# Changing an antibody Fv against the SurA PpiC domain

The target is the PpiC domain of the chaperone SurA from Buchnera aphidicola subsp. Acyrthosiphon pisum.

Target sequence: FKKINLSYILLPSLKQDSDNAVRNRTKIAENIVYKLKKGYDFEKLLIECEKNKSTFIVKKMFWKPLLDIQNSFFKTLNIFKKGQILGPIVGDKGLYILKVND

Starting Fv, with VH and VL each numbered sequentially: VH: QVQLVQSGAEVKKPGASVKVSCKASGYTITDYETNWMRQAPGQGLEWMGWILNPRGRKTYADKFQGRVTFTLDTSISTAYMELSRLRSDDTAVYYCARFVSFFGGSLAYWGQGTLVTVSS VL: DVVMTQSPLSLPVTLGQPASISCRSSQSLEDVLGDSYLHWYLQKPGQSPQLLIYLASNRASGVPDRFSGSGSGTDFTLKISRVEAEDVGVYYCMQDLHDTDTFGQGTKLEIK

This is the structural model for those sequences.
């Protein structure tokens, strides 16, 4: 099966999150995606997020089967372009922002 | 065009409740938060909370917890704010506003305001 | 809650002169990108508030370029380069980064 190389930033969900905390986290994630799509350097952002581990979880340059990504996040997305920014998307542990590396 | 139209002014006695309506047009009300603010005479704006509508999620500011209820009637595209056990210091203009989730969020669309007067 | 403190609370300005309004927050409003979740609203007499500036420095659609916002973290400034009669009203800063959204007390701008 085809595999895809990804990096992600996770804004984790907390068990006792208020609905306003969730809304404000979503705004942060949306702003991050906007800036990335306008050309902000993703690798620079990963470095900044690693400095704030209470707010962000980062995973860099890992391979996943394409079908697993489609099933988890993007059931109808059939084309992935190198450098593409995906999200923010609700996942199992919170909000994910993904970059397609290859 | 996006428009929020609120119900008319109300006069209430202490201990009563008031229910302010906010009718949305130009968009699907369940797609966006409806935020509620109030402004006492000669005073500043005070955030009361919001309702987000695919699932009825809502937040109430701590000051209003237990006295305020936000609801929706999607069949008529209308949000409601109900404030109970009214006191004279609840006299204010109440505003609804749609949250625009464009990077940092903003309250770009506001209703015209509803004056609620609480007097004996 | 995050306390938002505006100064001055009353700002009489001569028509055509600059105006400057300060807003200070009790906690940082900055995210990981360095964006500050600080917004400015104008409430003209008899009107609902309208958005002027979002994320500290970005003008909302239709807002004249004589309005500018600056600052980051906890200290923010709204400037009007040349005050016009239509600028009269109450200016509010507002934050929506933290668990509770909060407004400043307002700054009433008047033409003297």
């Amino acid at each position: 099966f085809k595999k895809i190389n990804l990096s992600y930033i996770l804004l984790p969900s907390l068990k006792q999150d208020s609905d306003n905390a969730v809304r404000n986290r979503t705004k942060i994630a949306e702003n991050i995606v906007y800036k990335l799509k306008k050309g902000y350097d993703f690798e620079k952002l990963l470095i900044e997020c690693e400095k704030n581990k209470s707010t962000f979880i980062v995973k860099k340059m890992f391979w996943k089967p394409l079908l697993d990504i489609q099933n988890s996040f993007f059931k109808t997305l059939n084309i992935f372009k190198k450098g593409q920014i995906l999200g923010p998307i609700v996942g199992d542990k919170g909000l994910y922002i993904l970059k397609v590396n290859d | 065009q996006v428009q929020l139209v609120q119900s008319g002014a109300e006069v209430k006695k202490p201990g009563a409740s008031v229910k302010v309506s906010c009718k949305a047009s130009g968009y699907t009300i369940t797609d966006y938060e409806t935020n509620w603010m109030r402004q006492a005479p000669g005073q500043g704006l005070e955030w009361m909370g919001w309702i987000l509508n695919p699932r009825g999620r809502k937040t109430y500011a701590d000051k209003f917890q237990g006295r305020v209820t936000f609801t929706l009637d999607t069949s008529i595209s209308t949000a409601y704010m109900e404030l109970s056990r009214l006191r004279s210091d609840d006299t204010a203009v109440y505003y609804c506003a749609r949250f625009v989730s464009f990077f940092g969020g903003s309250l770009a669309y506001w209703g015209q305001g509803t004056l609620v007067t609480v007097s004996s | 809650d995050v306390v938002m403190t505006q100064s001055p609370l009353s700002l009489p300005v001569t028509l055509g002169q600059p105006a400057s309004i300060s807003c200070r927050s009790s906690q940082s409003l900055e995210d990981v990108l360095g964006d500050s979740y600080l917004h400015w609203y104008l409430q003209k007499p008899g009107q609902s508030p309208q958005l002027l500036i979002y994320l500290a420095s970005n003008r909302a659609s239709g807002v004249p370029d004589r309005f500018s916002g600056s600052g980051s973290g906890t200290d923010f400034t709204l400037k009007i380069s040349r005050v016009e009669a239509e600028d009269v009203g109450v200016y509010y800063c507002m934050q929506d980064l933290h668990d509770t959204d909060t407004f400043g007390q307002g700054t009433k701008l008047e033409i003297k």

All structures and outcomes here are computed predictions, and none has been confirmed by experiment.

## VH Thr34→Ile, Arg55→Tyr, Phe102→Gly and Phe103→Tyr

The working design is the starting Fv, which has no reliable pose from which to read contacts. For binding, is this mutant of all three VH loops an upgrade or a downgrade?

Neither: it is predicted to fare equally poorly, and its placement remains uncertain.

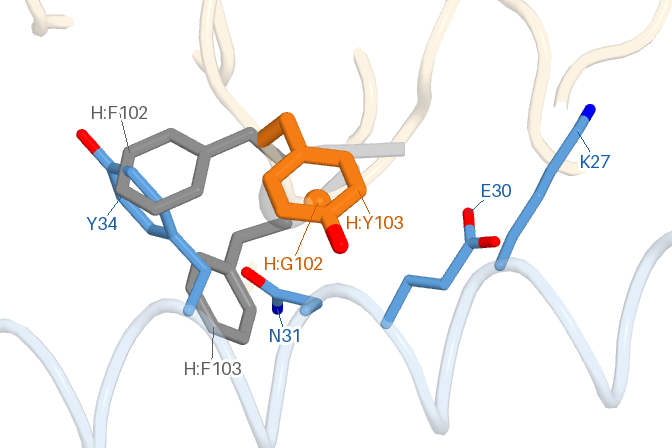
VH Phe102→Gly and Phe103→Tyr (old side chains gray, new orange) near target Lys27, Glu30, Asn31 and Tyr34 (blue), with the old binder overlaid on the new pose. These views use one predicted model apiece and draw its polar contacts as dashes; a bond that most other predictions lack is treated as absent in the text.

## VH Trp50→Ser, Gly104→Leu and Gly105→Asp; VL Asp35→Gln

CDR-H2 loses a ring, CDR-H3 two glycines and CDR-L1 a charge. Is the effect on predicted affinity positive, negative or null?

Null. No dependable pose emerges.

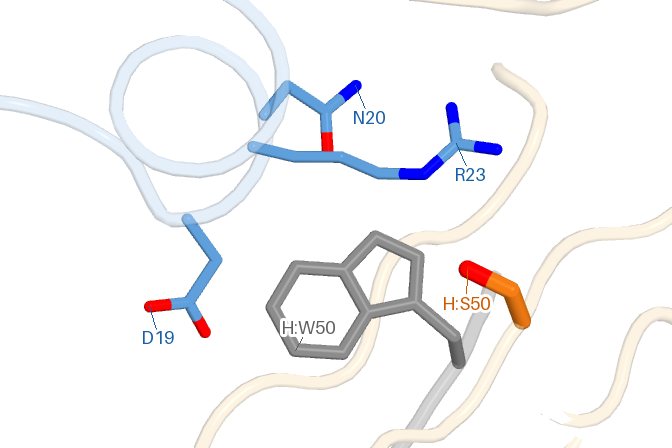
VH Trp50→Ser near target Asp19, Asn20 and Arg23.

## VH Leu52→Phe and Arg55→Phe

What do two added rings in CDR-H2 do to predicted binding?

Nothing notable. It stays poor, with the pose unresolved.

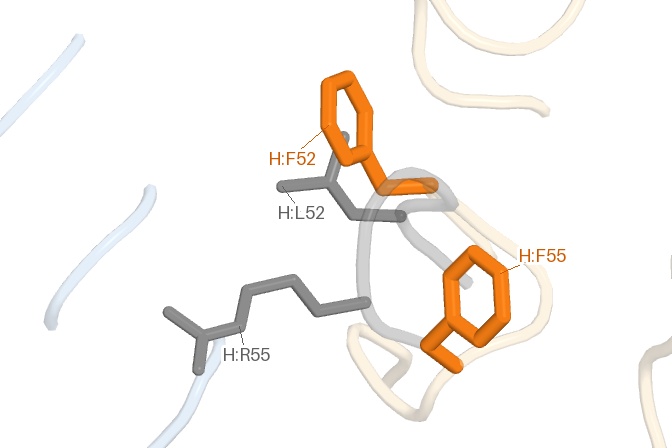
VH Leu52→Phe and Arg55→Phe, with no target residue close by.

## VH Ser101→Asn; VL Val32→Asp, Tyr37→Leu and Asp96→Gln

Does predicted binding rise after these changes to CDR-H3, CDR-L1 and CDR-L3?

No, it stays flat, and the Fv still finds no clear position.

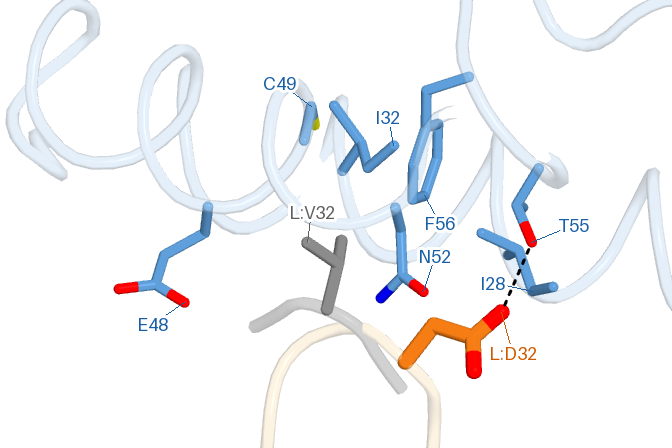
VL Val32→Asp near target Ile28, Asn52 and Phe56.

## VH Asn35→Met; VL Asp101→Glu

CDR-H1 trades an amide for a nonpolar chain, and a CDR-L3 acid lengthens. Does this favour binding or disfavour it?

Neither, the prediction suggests. The starting Fv remains the working design.

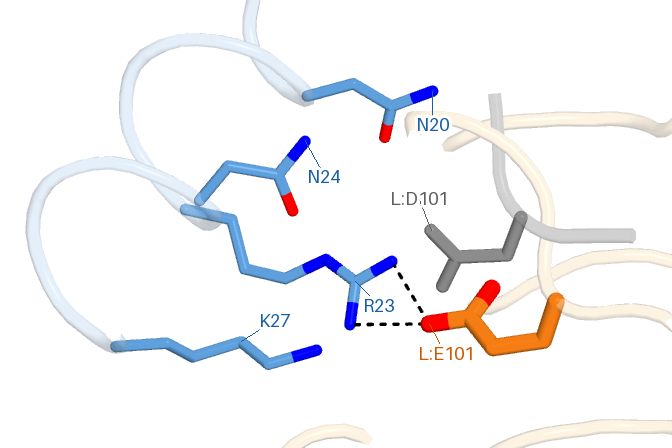
VL Asp101→Glu near target Arg23 and Lys27.

## VH Arg55→Phe, Phe102→Gly and Gly105→Pro; VL Asp96→Asn

CDR-H2 and CDR-L3 each lose a charge, and flexibility shifts within CDR-H3. Could this tighten the hold?

Yes, a tighter hold is predicted, and this becomes the working design. In the pose that emerges, VH Pro105 rests against target Lys27, with which VL Asn96 makes a backbone hydrogen bond. VH Gly102 grazes target Tyr34, while VH Phe55 has no consistent partner. A reshaped CDR-H3 may fit the target helix better, but no single change can be credited.

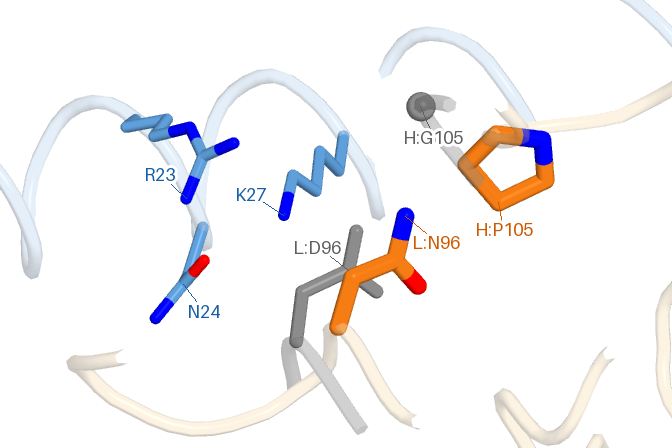
VL Asp96→Asn and VH Gly105→Pro near target Arg23, Asn24 and Lys27.

## VL Val32→Tyr

This CDR-L1 valine lies against target Asn52, Thr55 and Phe56, with a backbone hydrogen bond to that asparagine. Is tyrosine an upgrade or a downgrade?

Neither: the prediction is a sideways move, and valine stays. The pose does become uncertain, so the ring's contacts cannot be read.

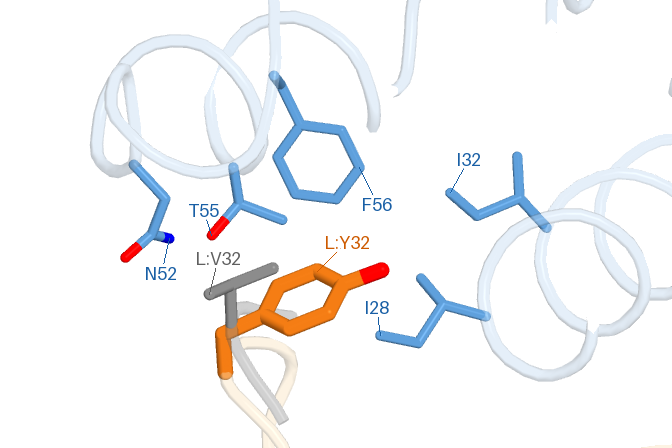
VL Val32→Tyr near target Asn52, Thr55 and Phe56.

## VH Arg57→Leu

This CDR-H2 arginine touches target Val22. Is leucine's effect on predicted affinity positive, negative or null?

Slightly positive, and the change is kept. Leucine sits against target Asp19 instead, which does not readily explain the gain.

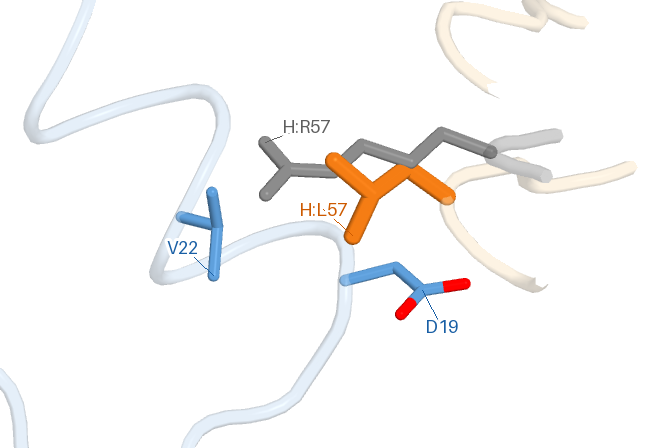
VH Arg57→Leu near target Asp19 and Val22.

## VH Val100→Pro and Phe103→Tyr; VL Val32→Ile and Asn96→Asp

VH Val100 and VL Asn96 meet target Lys27, VH Phe103 touches target Lys37, and VL Val32 lies against target Asn52, Thr55 and Phe56. What does replacing them do to predicted binding?

It weakens greatly, and the pose is lost. Proline may distort CDR-H3, or restoring VL Asp96 may disturb the hold on target Lys27; the mutant does not separate these possibilities.

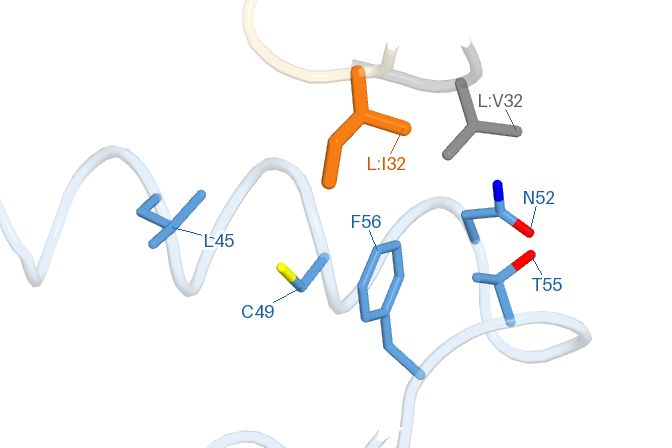
VL Val32→Ile near target Asn52, Thr55 and Phe56.

## VH Phe103→Tyr

This CDR-H3 ring touches target Lys37. Does predicted binding rise when it gains a hydroxyl?

No, it stays about flat, and phenylalanine remains. Tyrosine meets target Tyr34 and Lys35, and the backbones of VH Gly102 and target Tyr34 hydrogen-bond. However, VL Tyr54 releases target Tyr34, and VL Asp101 loses its salt bridge to target Lys27. Gains and losses may cancel.

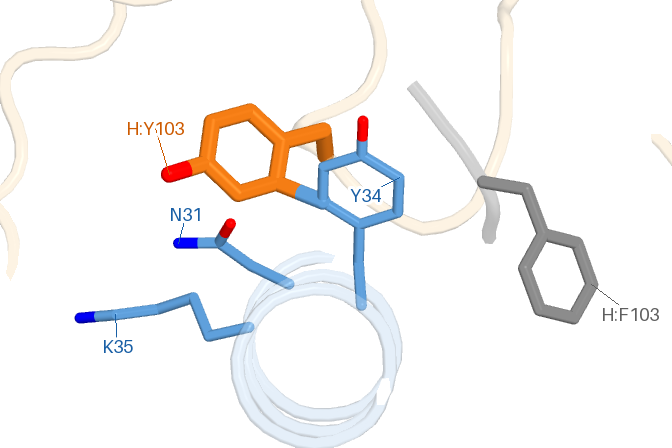
VH Phe103→Tyr near target Tyr34 and Lys35, with the old binder overlaid on the new pose.

## VH Pro54→Ile and Leu57→Arg; VL Asp31→Asn

In CDR-H2, Pro54 has no stable contact and Leu57 touches target Asp19. In CDR-L1, Asp31 brushes target Ile28 and Asn31. Could these changes tighten the hold?

Yes, the modelled hold is tighter, and all three are kept. VH Arg57 forms a salt bridge with target Asp19 and touches target Val22, while VL Asn31 hydrogen-bonds to target Asn31. VH Ile54 has no steady partner, and VL Leu33 leaves target Glu48. The new polar pairings plausibly supply the gain, though neither is tested alone.

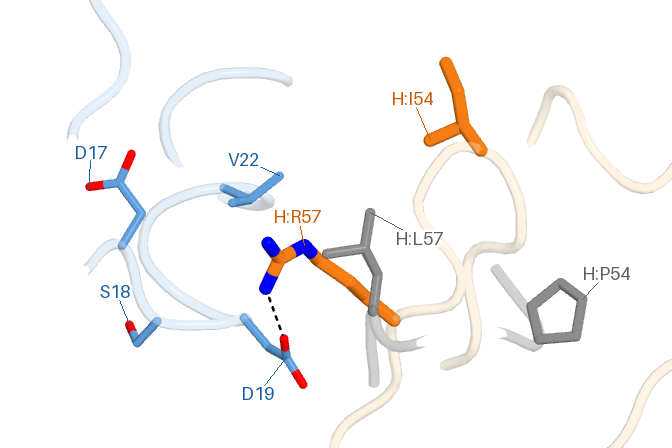
VH Leu57→Arg and Pro54→Ile with target Asp19 and Val22.

## VH Trp50→Asp; VL Tyr54→Phe, Leu97→Trp and His98→Glu

VH Trp50 lies against target Asp19 and Arg23, and framework VL Tyr54 against target Tyr34. The CDR-L3 pair skims the helix around target Asn24 and Lys27. Is this mutant an upgrade or a downgrade?

A large predicted downgrade, with no trustworthy pose. One possible cause is replacing a broad ring with an acid beside target Asp19.

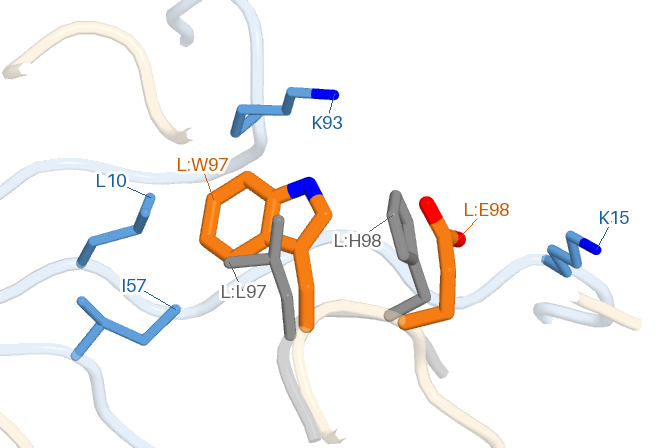
VL Leu97→Trp and His98→Glu near target Leu10, Lys15, Ile57 and Lys93, with the old binder overlaid on the new pose.

## VH Trp50→Tyr; VL Leu33→Met and Asn96→Trp

VH Trp50 touches target Asp19 and Arg23, VL Leu33 touches target Ile32 and Phe56, and VL Asn96 has its backbone bond with target Lys27. Is the effect on predicted affinity positive, negative or null?

Strongly negative, and the pose becomes unreliable. The smaller VH ring may cover less surface, or tryptophan may crowd CDR-L3.

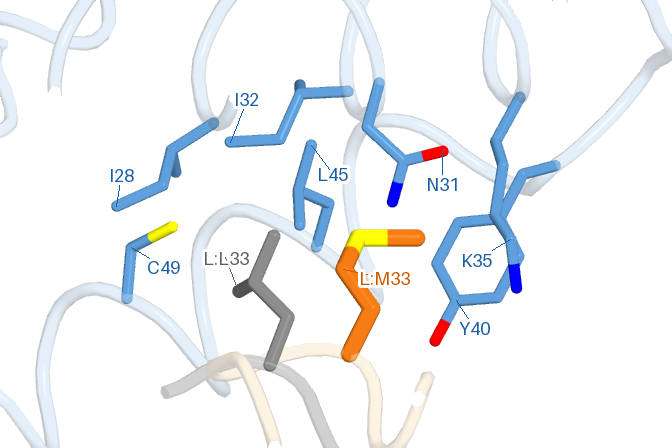
VL Leu33→Met near target Asn31, Ile32 and Lys35.

## VH Leu52→Phe

This CDR-H2 leucine has no consistent target contact. What does phenylalanine do to predicted binding?

Nothing notable, so the change is not kept. The ring finds no partner either. Elsewhere, VH Phe103 gains contact with target Arg23, Thr26 and Lys27, perhaps offsetting a lost hydrogen bond between VH Asn35 and target Arg23.

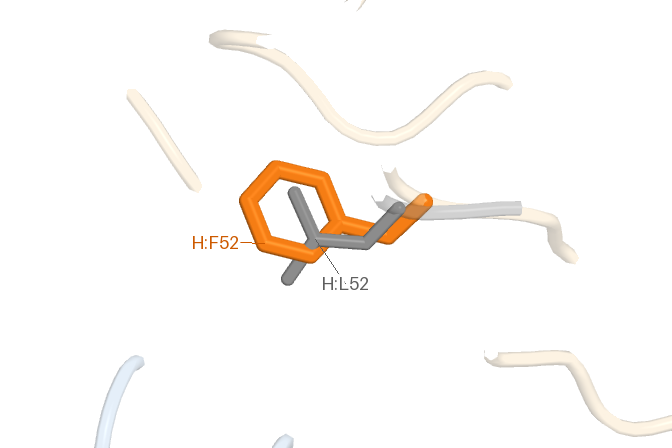
VH Leu52→Phe, with no target residue close by.

## VH Leu52→Phe and Val100→Ser

Neither old residue, in CDR-H2 or CDR-H3, now touches the target steadily. Does predicted binding rise when both change?

Yes, it rises, and both join the working design. VH Phe52 meets target Thr26, and VH Ser100 grazes target Glu30. VH Ile54 reaches target Phe74 and Val90, and VH Trp47 reaches target Arg23. Meanwhile VH Glu33 loses its salt bridge to target Arg23, and VH Trp50 leaves target Asp19.

Since phenylalanine alone is neutral, serine appears to matter, by itself or with the ring. It may permit a shift that seats CDR-H2 on nonpolar surface.

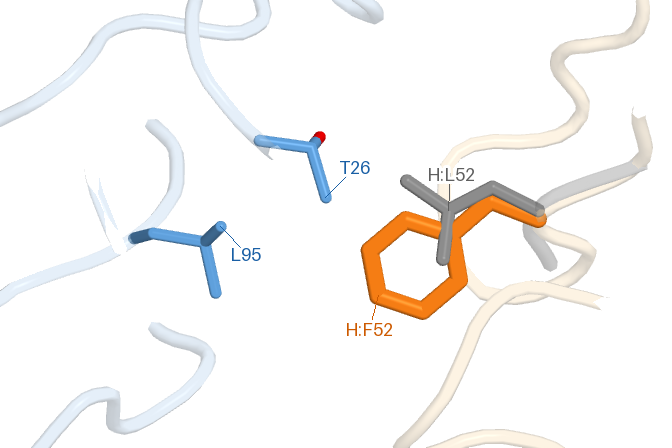
VH Leu52→Phe near target Thr26 and Leu95, with the old binder overlaid on the new pose.

## VH Gly104→Phe; VL Val32→Ile, Tyr37→Thr and Asp99→Ser

VH Gly104 skims target Glu30, Asn31 and Tyr34, and VL Val32 touches target Phe56. VL Tyr37 hydrogen-bonds to target Asn31, and VL Asp99 to target Asn20 and Arg23. Do the changes favour predicted binding or disfavour it?

They strongly disfavour it. VH Phe104 and VL Ile32 gain contacts and VL Ser99 keeps the hydrogen bonds, but VL Thr37 no longer holds target Asn31. VH Trp47, Phe52 and Ile54 leave target Arg23, Thr26 and Phe74 respectively, while the earlier VH Glu33 and Trp50 contacts return. The losses probably outweigh the additions.

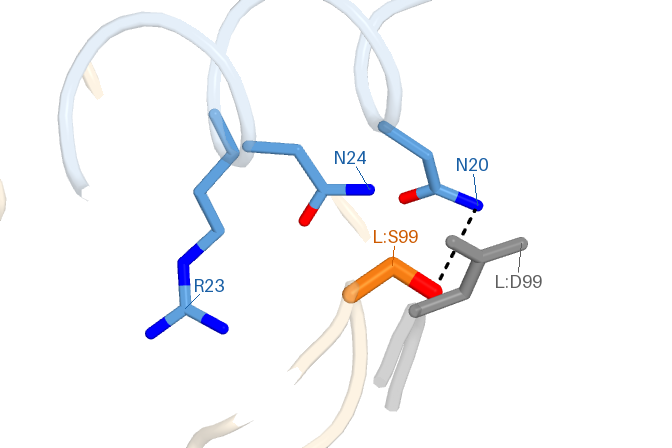
VL Asp99→Ser near target Asn20, Arg23 and Asn24.

## VH Thr34→Ile; VL Leu97→Asn

The CDR-H1 threonine has no steady target partner, and the CDR-L3 leucine brushes target Asn24 and Lys27. Could this pair tighten the hold?

No, a looser hold is predicted. Neither new residue engages the target. VH Trp47, Phe52 and Ile54 lose the same contacts as in the previous mutant, suggesting an indirect effect on how the Fv sits.

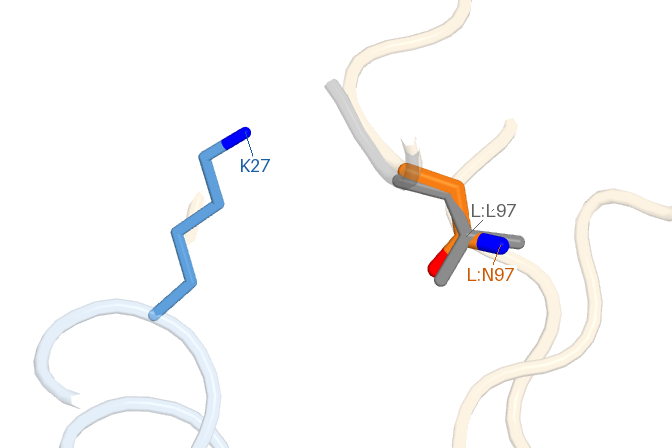
VL Leu97→Asn near target Lys27.

## VH Phe55→Leu and Lys58→Arg; VL Leu33→Tyr and Asp35→Tyr

VH Phe55 lies against target Ser13, Val90, Gly94 and Leu95, and VH Lys58 grazes target Asp19. VL Leu33 touches target Asn31 and Lys35, which VL Asp35 engages by hydrogen bond and salt bridge respectively. Is this mutant an upgrade or a downgrade?

A large downgrade is predicted, with no credible pose. Losing the VH ring, losing the salt bridge and crowding CDR-L1 could each contribute.

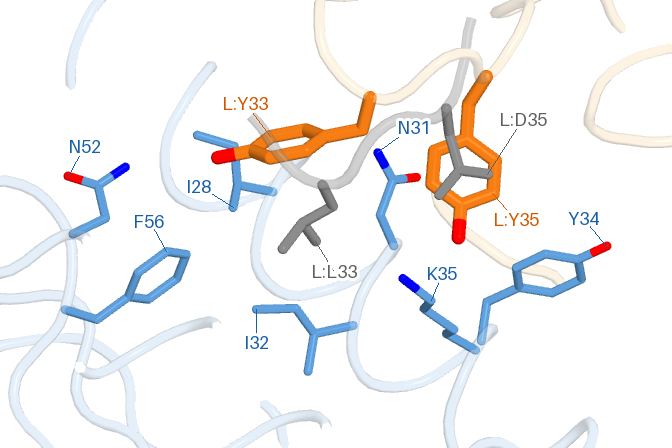
VL Leu33→Tyr and Asp35→Tyr near target Asn31, Tyr34 and Lys35.

## VH Phe55→Val

This CDR-H2 ring touches target Ser13, Val90, Gly94 and Leu95. Is valine's effect on predicted affinity positive, negative or null?

Negative, so phenylalanine stays. Valine makes no lasting contact, probably because it is too short. VH contacts with target Thr26 and Phe74 also disappear, and the returning salt bridge from VH Glu33 to target Arg23 apparently cannot compensate.

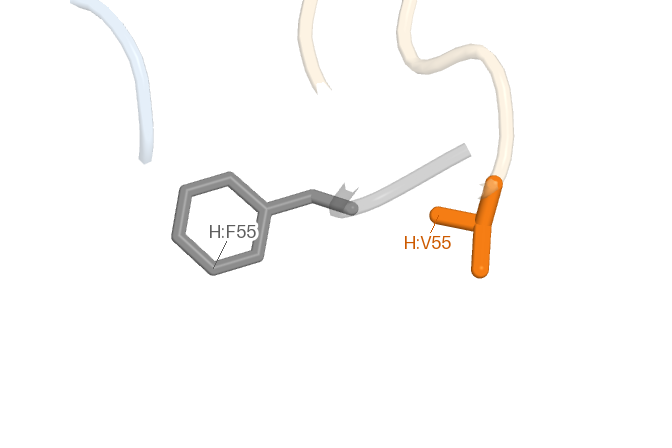
VH Phe55→Val, with the old binder overlaid on the new pose and no target residue close by.

## The resulting design

The best design carries VH Leu52→Phe, Pro54→Ile, Arg55→Phe, Val100→Ser, Phe102→Gly and Gly105→Pro, with VL Asp31→Asn and Asp96→Asn. It is predicted to bind far better than the start, with moderate confidence in the interface.

Its sequence: VH: QVQLVQSGAEVKKPGASVKVSCKASGYTITDYETNWMRQAPGQGLEWMGWIFNIFGRKTYADKFQGRVTFTLDTSISTAYMELSRLRSDDTAVYYCARFSSGFGPSLAYWGQGTLVTVSS VL: DVVMTQSPLSLPVTLGQPASISCRSSQSLENVLGDSYLHWYLQKPGQSPQLLIYLASNRASGVPDRFSGSGSGTDFTLKISRVEAEDVGVYYCMQNLHDTDTFGQGTKLEIK

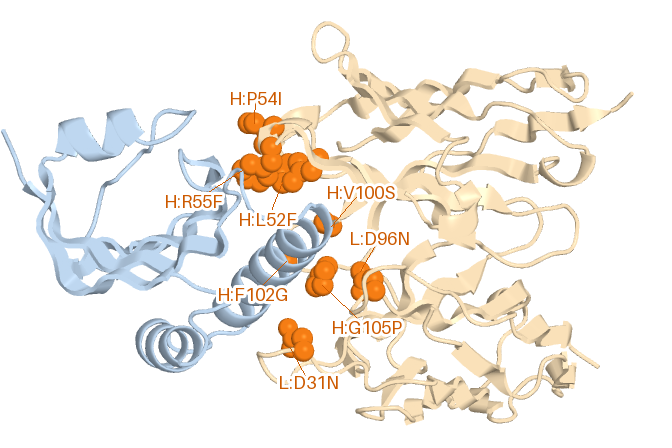
The final complex, with the target pale blue, the binder pale orange and side chains that differ from the start as orange spheres.

## What this target wants

The predictions favour nonpolar CDR-H2 side chains: VH Phe55 against target Val90 and Leu95, VH Ile54 against target Phe74 and Val90, and VH Phe52 against target Thr26, accompanied by a small, polar VH Ser100. Of these, the ring at VH 55 has the most direct support.

Along the target helix, the favoured design sets VH Trp47 and Trp50 against target Arg23, VH Phe99 and Pro105 against target Lys27 and Glu30, and VL Tyr54 and Leu55 against target Tyr34. Polar VL Asn31, Asp35 and Tyr37 hydrogen-bond to target Asn31, and VL Asn96 makes a backbone bond with target Lys27. Opposite charges pair VH Arg57 with target Asp19, VL Asp35 with target Lys35, and VL Asp101 with target Arg23.

The predictions argue against shrinking VH Phe55. Less certainly, since these changes come in groups, they disfavour replacing VH Trp50 or VL Tyr37 and putting bulky rings at VL 33, 35 or 96. They also favour keeping CDR-H2 seated over regaining the VH Glu33 salt bridge.